The target was the small ribosomal subunit protein eS24 from Thermoprotei, possibly a single domain of it: MSVRSNEEERGKRFVIGENVEGYVVRERYNKLVGRRELEVVIDHMFKGTPKRSEMREALAKLYGVSTDLVIVKRILSEYGWGKSRARVHIYDNIERLKAFEPKHILRRHGLEGG

The starting binder was an antibody Fv with these heavy and light chains: VH: DVQLQESGPSLVKPSQTLSLTCSVTGDIISIAAFSWIRKFPGNRLEYMGYVYDERNKIYNPSLKSRISITRDTSKNQYYLDLNSVTTEDTATYYCANGYLDYWGQGTLVTVSA VL: DIVLTQSPATLSVTPGNSVSLSCRASQSIYSSVHWYQQKSHESPRLLIKYALKLESGIPSRFRGRGRGTRFRLSINSVETEDFGMYFCQQNYNLHRTFGGGTKLEIK

In silico complex, binder last:
């Protein structure tokens, strides 16, 4: 059974947490940096904005990468309707991630220090 | 839930190409990348590579000259081709999603003359 | 390649006792380690994500620890269904590698 036809029309669909739907509506690979840059729309009708950690795990599962490589830059709730928009970076490796992400992002994702 | 099933020959002769198919069924909404892994006699696991799309493939460097991983999304099938096999390629071959939390049952492939 | 070294290669234990398995990485990989169990005639099963996080459905007697280069998997009060192979696997970069495994067997 295939449920993939809607992905081709609206962007790649995925599930965040238990019942929140997300869509990768824009995706670019930045070869100079070594990262994938995403715009994600999140439909969380009657639920709160998903946690950054839930977003990271869902996208890590979608792309088959370590969650440590997934950086959620920001999540902006859209006016009044259970929808949010997020910018996300997925790096080829931790060294590239640490080279291009500012320290406050690294701290927010538990990546500074180690 | 997601189910993955490997299929293909159980016996391949040296110098030939080993070709396996992974068929994927179930709730695959949140899965876009698939991997191949093999387990040698003696219980050593080796990550062979993965495919996300035609431009996003990662191969184990030790296999890079011999391996091809491809997909047919209309059939929900993923393929492994390993060229120029030797007896050292005898192993149980697994397909898995790219995150490695869903694995097939594995298929034993023996390479012998 | 990031090399993961598991020790011991074999660990014999009487059910009811507790054990700890070691995985050492050739470089810092932060928390980017997963632990898998593989019983005879079964596929690998994910136990622990990101060094510490127990996968859904896995008994709480399993516990992961570590960060950097040293990681451990503990099993408190081993049960008979726990015997089999245990592998660590790094997710630090896209080219994943596995440790050589630890065989947990009945003493």
């Amino acid at each position: 059974m295939s449920v993939r036809s809607n992905e081709e029309e609206r962007g790649k669909r995925f599930v965040i947490g238990e019942n929140v739907e997300g869509y990768v509506v824009r995706e670019r690979y930045n070869k100079l940096v070594g990262r994938r840059e995403l715009e994600v729309v999140i439909d969380h009708m009657f639920k709160g904005t998903p946690k950054r950690s839930e977003m990271r795990e869902a996208l890590a599962k979608l792309y088959g990468v370590s969650t440590d490589l997934v950086i959620v830059k920001r999540i902006l709730s859209e006016y009044g309707w259970g929808k949010s928009r997020a910018r996300v970076h997925i790096y080829d490796n931790i060294e590239r991630l640490k080279a291009f992400e500012p320290k406050h992002i690294l701290r927010r994702h538990g990546l500074e220090g180690g | 839930d997601v189910q993955l099933q490997e299929s293909g020959p159980s016996l391949v002769k040296p110098s030939q190409t080993l070709s396996l198919t992974c068929s994927v069924t179930g709730d695959i909404i949140s899965i876009a990348a698939f991997s191949w892994i093999r387990k040698f006699p003696g219980n050593r696991l080796e990550y062979m590579g993965y495919v996300y799309d035609e431009r996003n493939k990662i191969y184990n460097p030790s296999l890079k000259s011999r391996i091809s991983i491809t997909r047919d999304t209309s059939k929900n099938q993923y393929y492994l081709d390993l060229n120029s096999v030797t007896t050292e390629d005898t192993a149980t071959y697994y397909c898995a999603n790219g995150y490695l939390d869903y694995w097939g049952q594995g298929t034993l492939v023996t390479v012998s003359a | 390649d990031i090399v993961l070294t598991q020790s011991p290669a074999t660990l014999s234990v009487t059910p009811g006792n507790s054990v700890s398995l070691s995985c050492r990485a050739s470089q810092s990989i932060y928390s980017s380690v997963h632990w898998y169990q593989q019983k005879s005639h079964e596929s690998p099963r994910l136990l622990i994500k990101y060094a510490l996080k127990l996968e859904s459905g896995i008994p709480s007697r399993f516990r992961g620890r570590g960060r950097g280069t040293r990681f451990r998997l503990s099993i408190n009060s081993v049960e008979t269904e726990d015997f089999g192979m245990y592998f660590c696997q790094q997710n630090y970069n896209l080219h994943r590698t596995f440790g050589g495994g630890t065989k947990l067997e009945i003493k």

The site centred on target residues 60 to 69, where a helix ends in the loop G64, V65 and S66. The heavy chain lay over that helix end and the strand residues K12, E27 and R36, while the light chain reached target D68, I94 and K98. Numbering is sequential along each chain rather than by an antibody scheme. All structures were modelled, and every binding effect was predicted by scoring them, with nothing measured. Each candidate was built on the baseline, the best design up to that point.

The first candidate, heavy Y99S + light Y30T, was predicted to diminish binding. Heavy Y99 had packed on target A60 and K61, and light Y30 had lain against target I94, K98 and G114, hydrogen bonding to K98. Small polar side chains probably could not cover these surfaces, but the candidate had no reliable pose, and neither edit could be blamed alone.

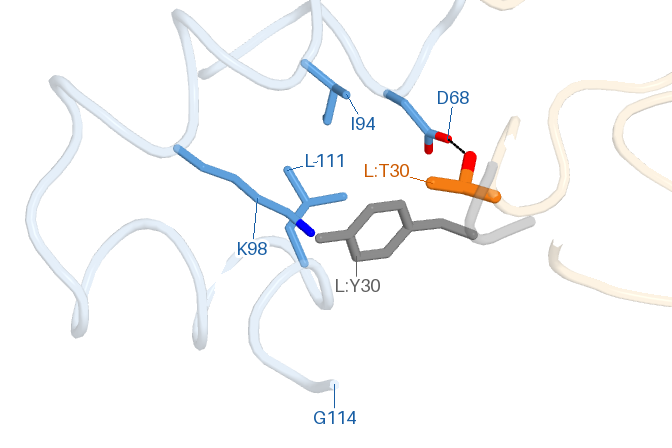
Light Y30T beside target I94, K98 and G114, with the old side chain gray, the new one orange and target residues blue. Throughout, dashed lines are the polar contacts of just the one model drawn; the text follows the consensus of the predictions, so the two can differ.

Light Q27Y + light L94N was inferior by the score. Light Q27 had only grazed target E95, while light L94 had packed on target V65. The model could not place this candidate with confidence, so the cause remained open.

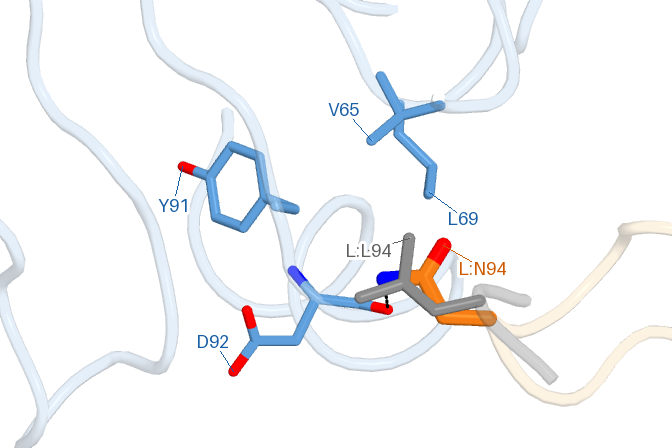
Light L94N near target V65, L69 and D92.

Heavy N56M was predicted to boost binding and became the baseline. The asparagine in CDR-H2 had hydrogen bonded to target R36, whereas methionine merely brushed it. That bond was evidently dispensable, perhaps because water competes well for an exposed polar contact, but the contacts did not explain the gain.

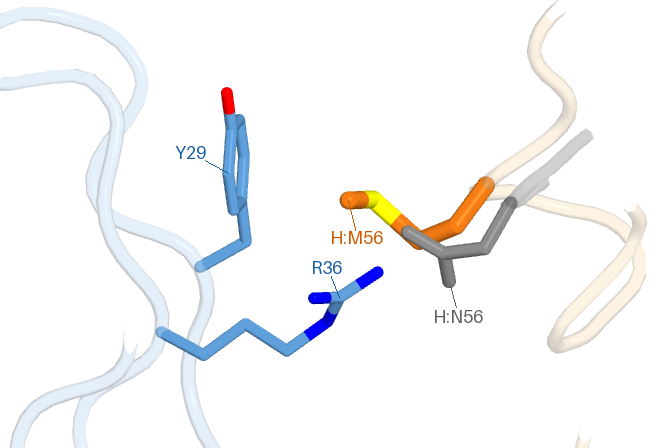
Heavy N56M with target Y29 and R36.

With heavy G98F, predicted binding diminished sharply. This CDR-H3 glycine had sat just within reach of target G64, and phenylalanine left no dependable pose. The likely reading was that the position lacked room for a ring, or needed a backbone shape that glycine adopts easily.

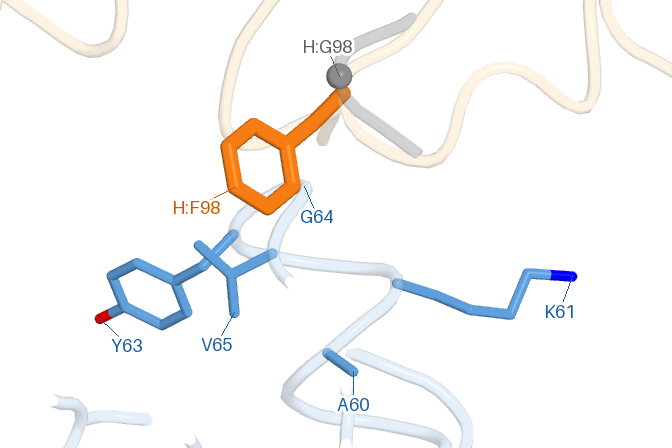
Heavy G98F laid onto the baseline pose, near target K61, Y63, G64 and V65.

Light S32G left the score about level, and the baseline stood. The CDR-L1 serine had hydrogen bonded to target D68, and glycine made no lasting contact, which suggested that this bond contributed little.

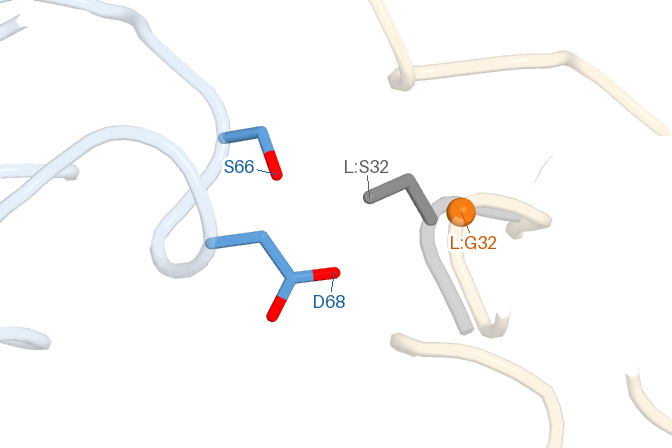
Light S32G beside target S66 and D68.

Heavy G98R + light Y92L was far inferior by the score. The arginine packed on target G64 and hydrogen bonded to the K61 backbone. The leucine kept the tyrosine's packing on target I94 and added D68, but lost its hydrogen bond to E95. Elsewhere the light chain gained contacts while heavy I29 and S30 let go of target R13, F14 and V15, as though the Fv had tilted. Replacing the glycine was the likelier cause, given the heavy G98F result.

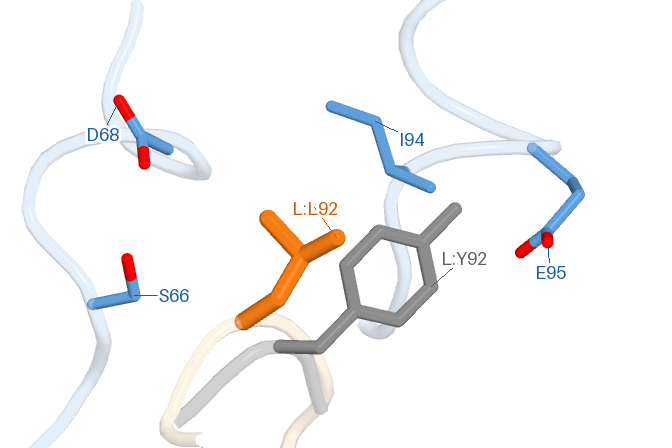
Light Y92L with target D68, I94 and E95.

A large drop in predicted binding followed heavy A33G. The CDR-H1 alanine had packed on target Y63, and without it no convincing pose emerged. Its methyl group may have filled a small space or steadied the loop, which glycine would loosen.

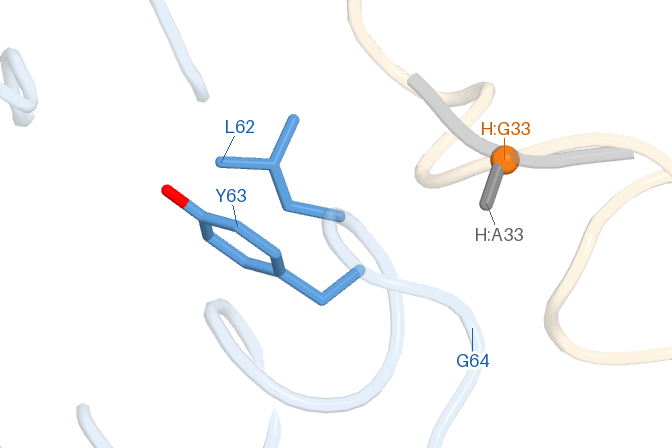
Heavy A33G laid onto the baseline pose, beside target L62, Y63 and G64.

Heavy A32I + light Y50S proved superior by the score, and both edits were carried forward. Heavy A32 had packed on target K12 and L62, with a backbone hydrogen bond to L62. Isoleucine lost that bond but extended the packing to target Y63. Light S50 scarcely reached target T67, giving up the tyrosine's packing and hydrogen bonds there.

Meanwhile heavy R55 gained target Y29 and heavy Y99 gained G64, while heavy S30 left F14 and V15 and heavy A33 left Y63. Fuller hydrophobic packing by the isoleucine was a plausible benefit, though neither edit was tested alone.

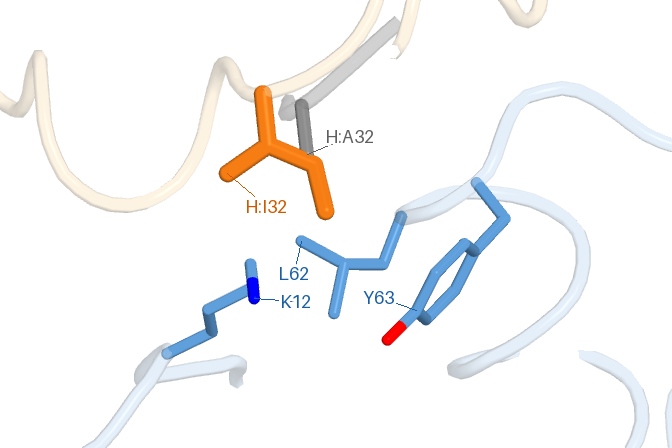
Heavy A32I against target K12, L62 and Y63.

The pair heavy Y52D + light S32P was predicted to diminish binding greatly. Heavy Y52 had packed among target K12, E27, R36 and Y63 and hydrogen bonded to K12 and E27, while light S32 had bonded to target S66 and D68. No trustworthy pose remained. Aspartate could hardly replace the ring, and proline may also have distorted CDR-L1.

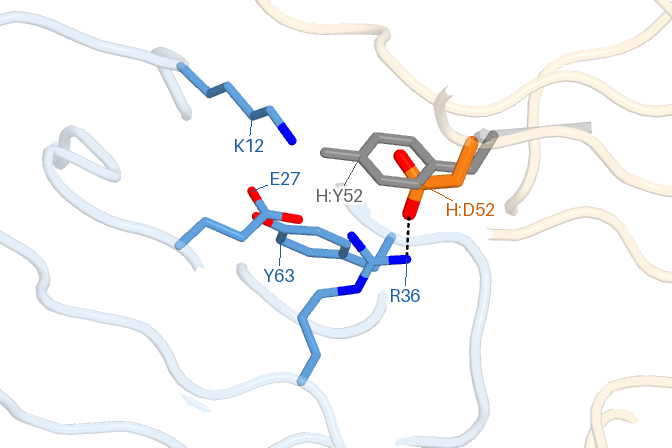
Heavy Y52D among target K12, E27, R36 and Y63.

Heavy G98L + heavy Y99Q came out far inferior by the score, with its placement uncertain. The edits added bulk next to target G64 and removed the ring that had covered target A60, K61 and G64. Either could have unseated CDR-H3.

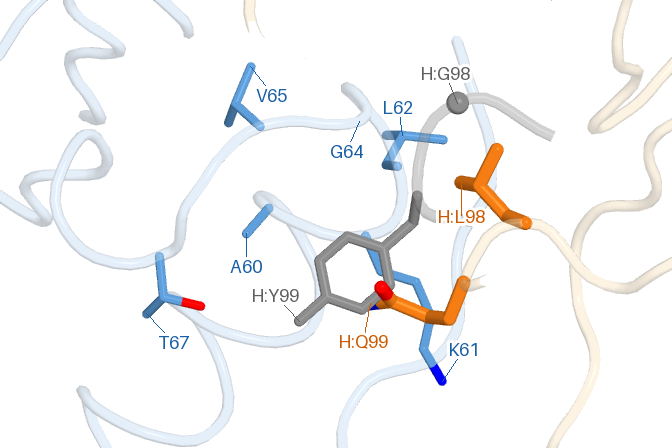
Heavy G98L + heavy Y99Q near target A60, K61, G64 and V65.

For light S32L + light K49N, the prediction was diminished binding. Leucine exchanged hydrogen bonds to target S66 and D68 for packing on D68, a poor partner for a nonpolar group. The framework lysine had formed a salt bridge with target E57, although it also lay near the positive K61, and asparagine held no steady contact. Light R67 lost its bond to the target G110 backbone too. Either edit could have been responsible.

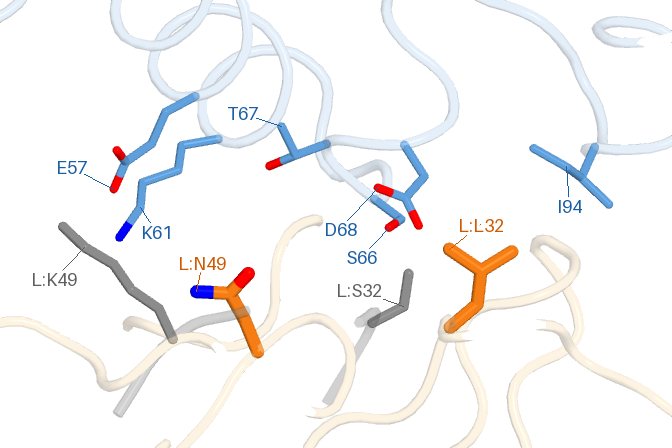
Light S32L + light K49N with target E57, K61, S66 and D68.

Light S31H made no appreciable difference to the score and was not kept. The serine's backbone had hydrogen bonded to target D68, while histidine only skimmed that residue. This bond, too, appeared to be expendable.

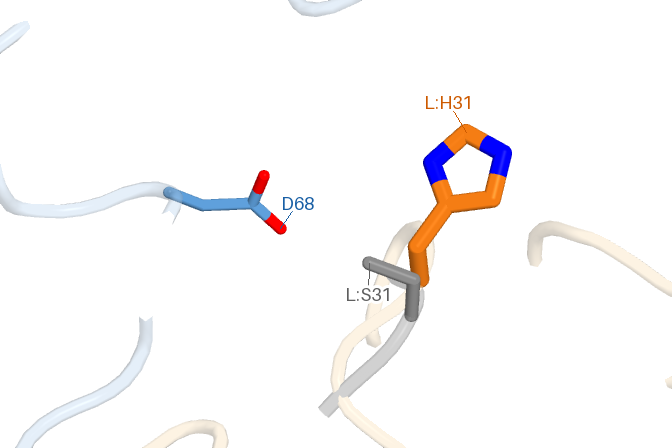
Light S31H next to target D68.

Heavy Y52E + light N91I was predicted to diminish binding severely. Glutamate formed salt bridges with target K12 and R36, but sat near the negative E27 and lacked the tyrosine's packing. Isoleucine kept the asparagine's contact with target S66 and added V65. Heavy D53 also lost its salt bridge to target R36, and heavy Y50 its packing on G64. Together with the aspartate result, this suggested that charge was no substitute for the ring, although both edits had partners.

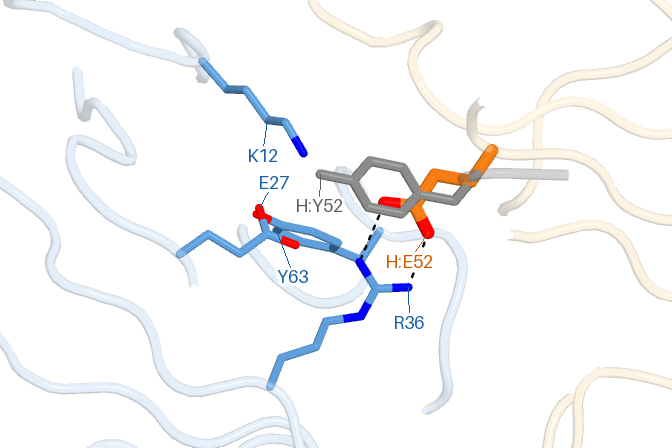
Heavy Y52E among target K12, E27, R36 and Y63.

The score rated heavy R55I + light Y92F superior, making it the baseline. Isoleucine preserved the arginine's packing on target Y29 without placing a positive charge near K31. Phenylalanine packed on target I94 just as tyrosine had, and the tyrosine's earlier bond to E95 was already absent. Relief of repulsion and shedding an unused hydroxyl were both plausible contributors.

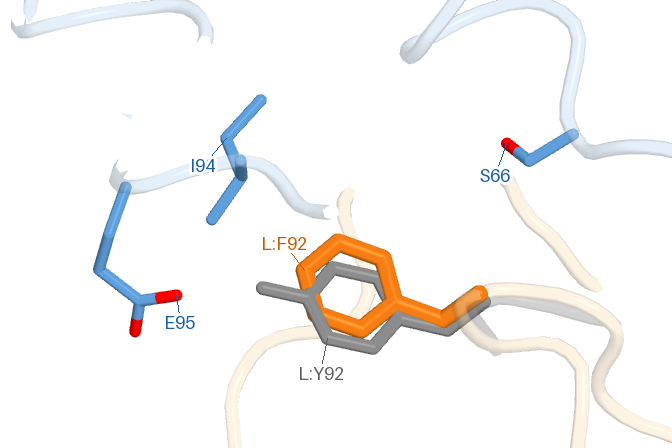
Light Y92F with target S66, I94 and E95.

Light L94R brought a boost in predicted binding and was carried forward. The CDR-L3 leucine had by now only grazed target G64 and V65, and arginine made no persistent contact. However, light S31 and S32 each gained a hydrogen bond to target D68. The benefit may have been indirect, since the arginine's own contacts did not account for it.

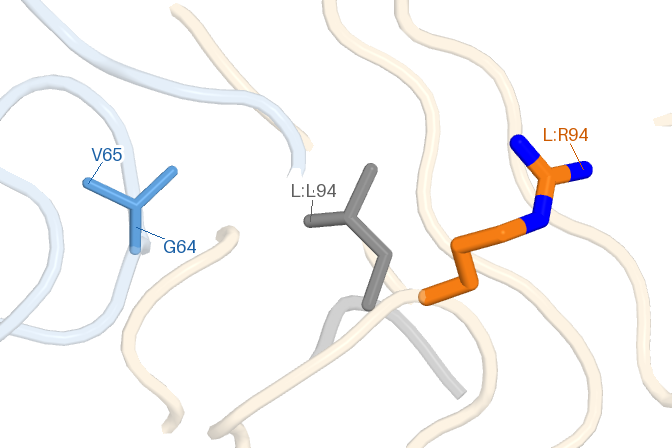
Light L94R near target G64 and V65.

Heavy G98L + light R96G was markedly inferior by the score. Leucine packed on target Y63 and G64, but the light arginine's hydrogen bond to the G64 backbone vanished. Heavy M56 gained target Y63, while heavy Y50 lost its hold on Y63 and G64, and heavy Y52 its packing on R36. The new packing seemed to come at the expense of the existing fit around the target loop.

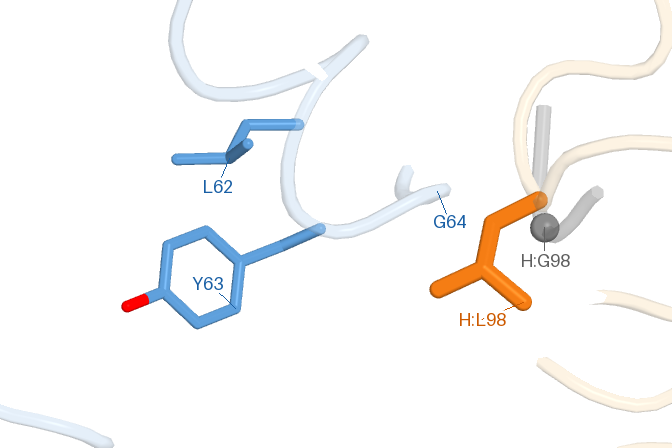
Heavy G98L against target L62, Y63 and G64.

Predicted binding diminished steeply with heavy G98D + heavy Y99W, and the model found no secure pose. Aspartate would have brought a charge close to target G64, and tryptophan a larger ring to A60 and K61. Because the glycine changed too, this revealed little about tryptophan itself.

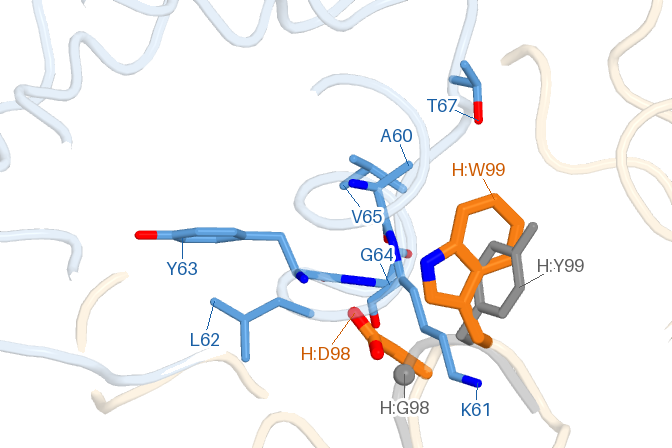
Heavy G98D + heavy Y99W laid onto the baseline pose, near target A60, K61 and G64.

Heavy G98S + light S31D was far inferior by the score. Serine packed on target G64, while heavy Y50 and Y99 lost that contact and heavy Y99 also left target A60. Aspartate replaced the hydrogen bonds from light S31 to target D68 with two neighbouring negative charges. Crowding and repulsion could each have contributed.

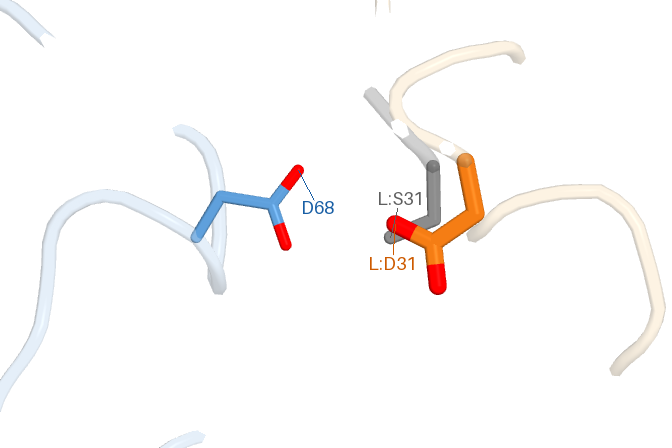
Light S31D next to target D68.

The best design was the baseline established by light L94R. It carried heavy A32I + R55I + N56M and light Y50S + Y92F + L94R, had a confidently modelled interface, and was far superior to the start by the score.

Its sequences were: VH: DVQLQESGPSLVKPSQTLSLTCSVTGDIISIIAFSWIRKFPGNRLEYMGYVYDEIMKIYNPSLKSRISITRDTSKNQYYLDLNSVTTEDTATYYCANGYLDYWGQGTLVTVSA VL: DIVLTQSPATLSVTPGNSVSLSCRASQSIYSSVHWYQQKSHESPRLLIKSALKLESGIPSRFRGRGRGTRFRLSINSVETEDFGMYFCQQNFNRHRTFGGGTKLEIK

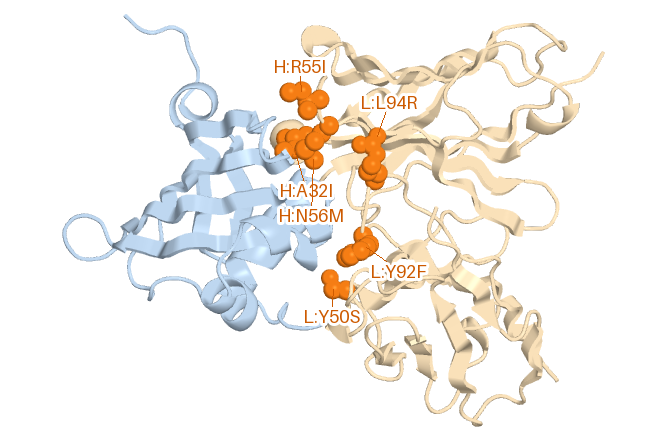
The whole final complex, with the target pale blue, the binder pale orange and side chains that differ from the start as orange spheres.

Overall, the predictions favored a close fit around target Y63 and G64, with glycine at heavy 98 and alanine at heavy 33. Every candidate replacing that glycine fared far worse, although only phenylalanine was tried alone. The best design also held this stretch of target backbone with hydrogen bonds from heavy Y50 and light N91 and R96.

Around that core, the predictions favored tyrosines at heavy 52 for the target K12, E27, R36 and Y63 patch, at heavy 99 for A60 and K61, and at light 30 for I94 and K98, though this evidence came from paired edits. Nonpolar side chains suited heavy 32, 55 and 56 and light 92, facing target L62, Y29, R36 and I94 respectively, and arginine was preferred to leucine at light 94. Serines at light 31 and 32 suited target D68, although their individual bonds mattered little, and salt bridges to target E57 and K61 remained from light K53 and heavy D101. The changes to avoid, by these predictions, were any side chain at heavy 98, glycine at heavy 33 and probably acidic residues at heavy 52 or facing target D68.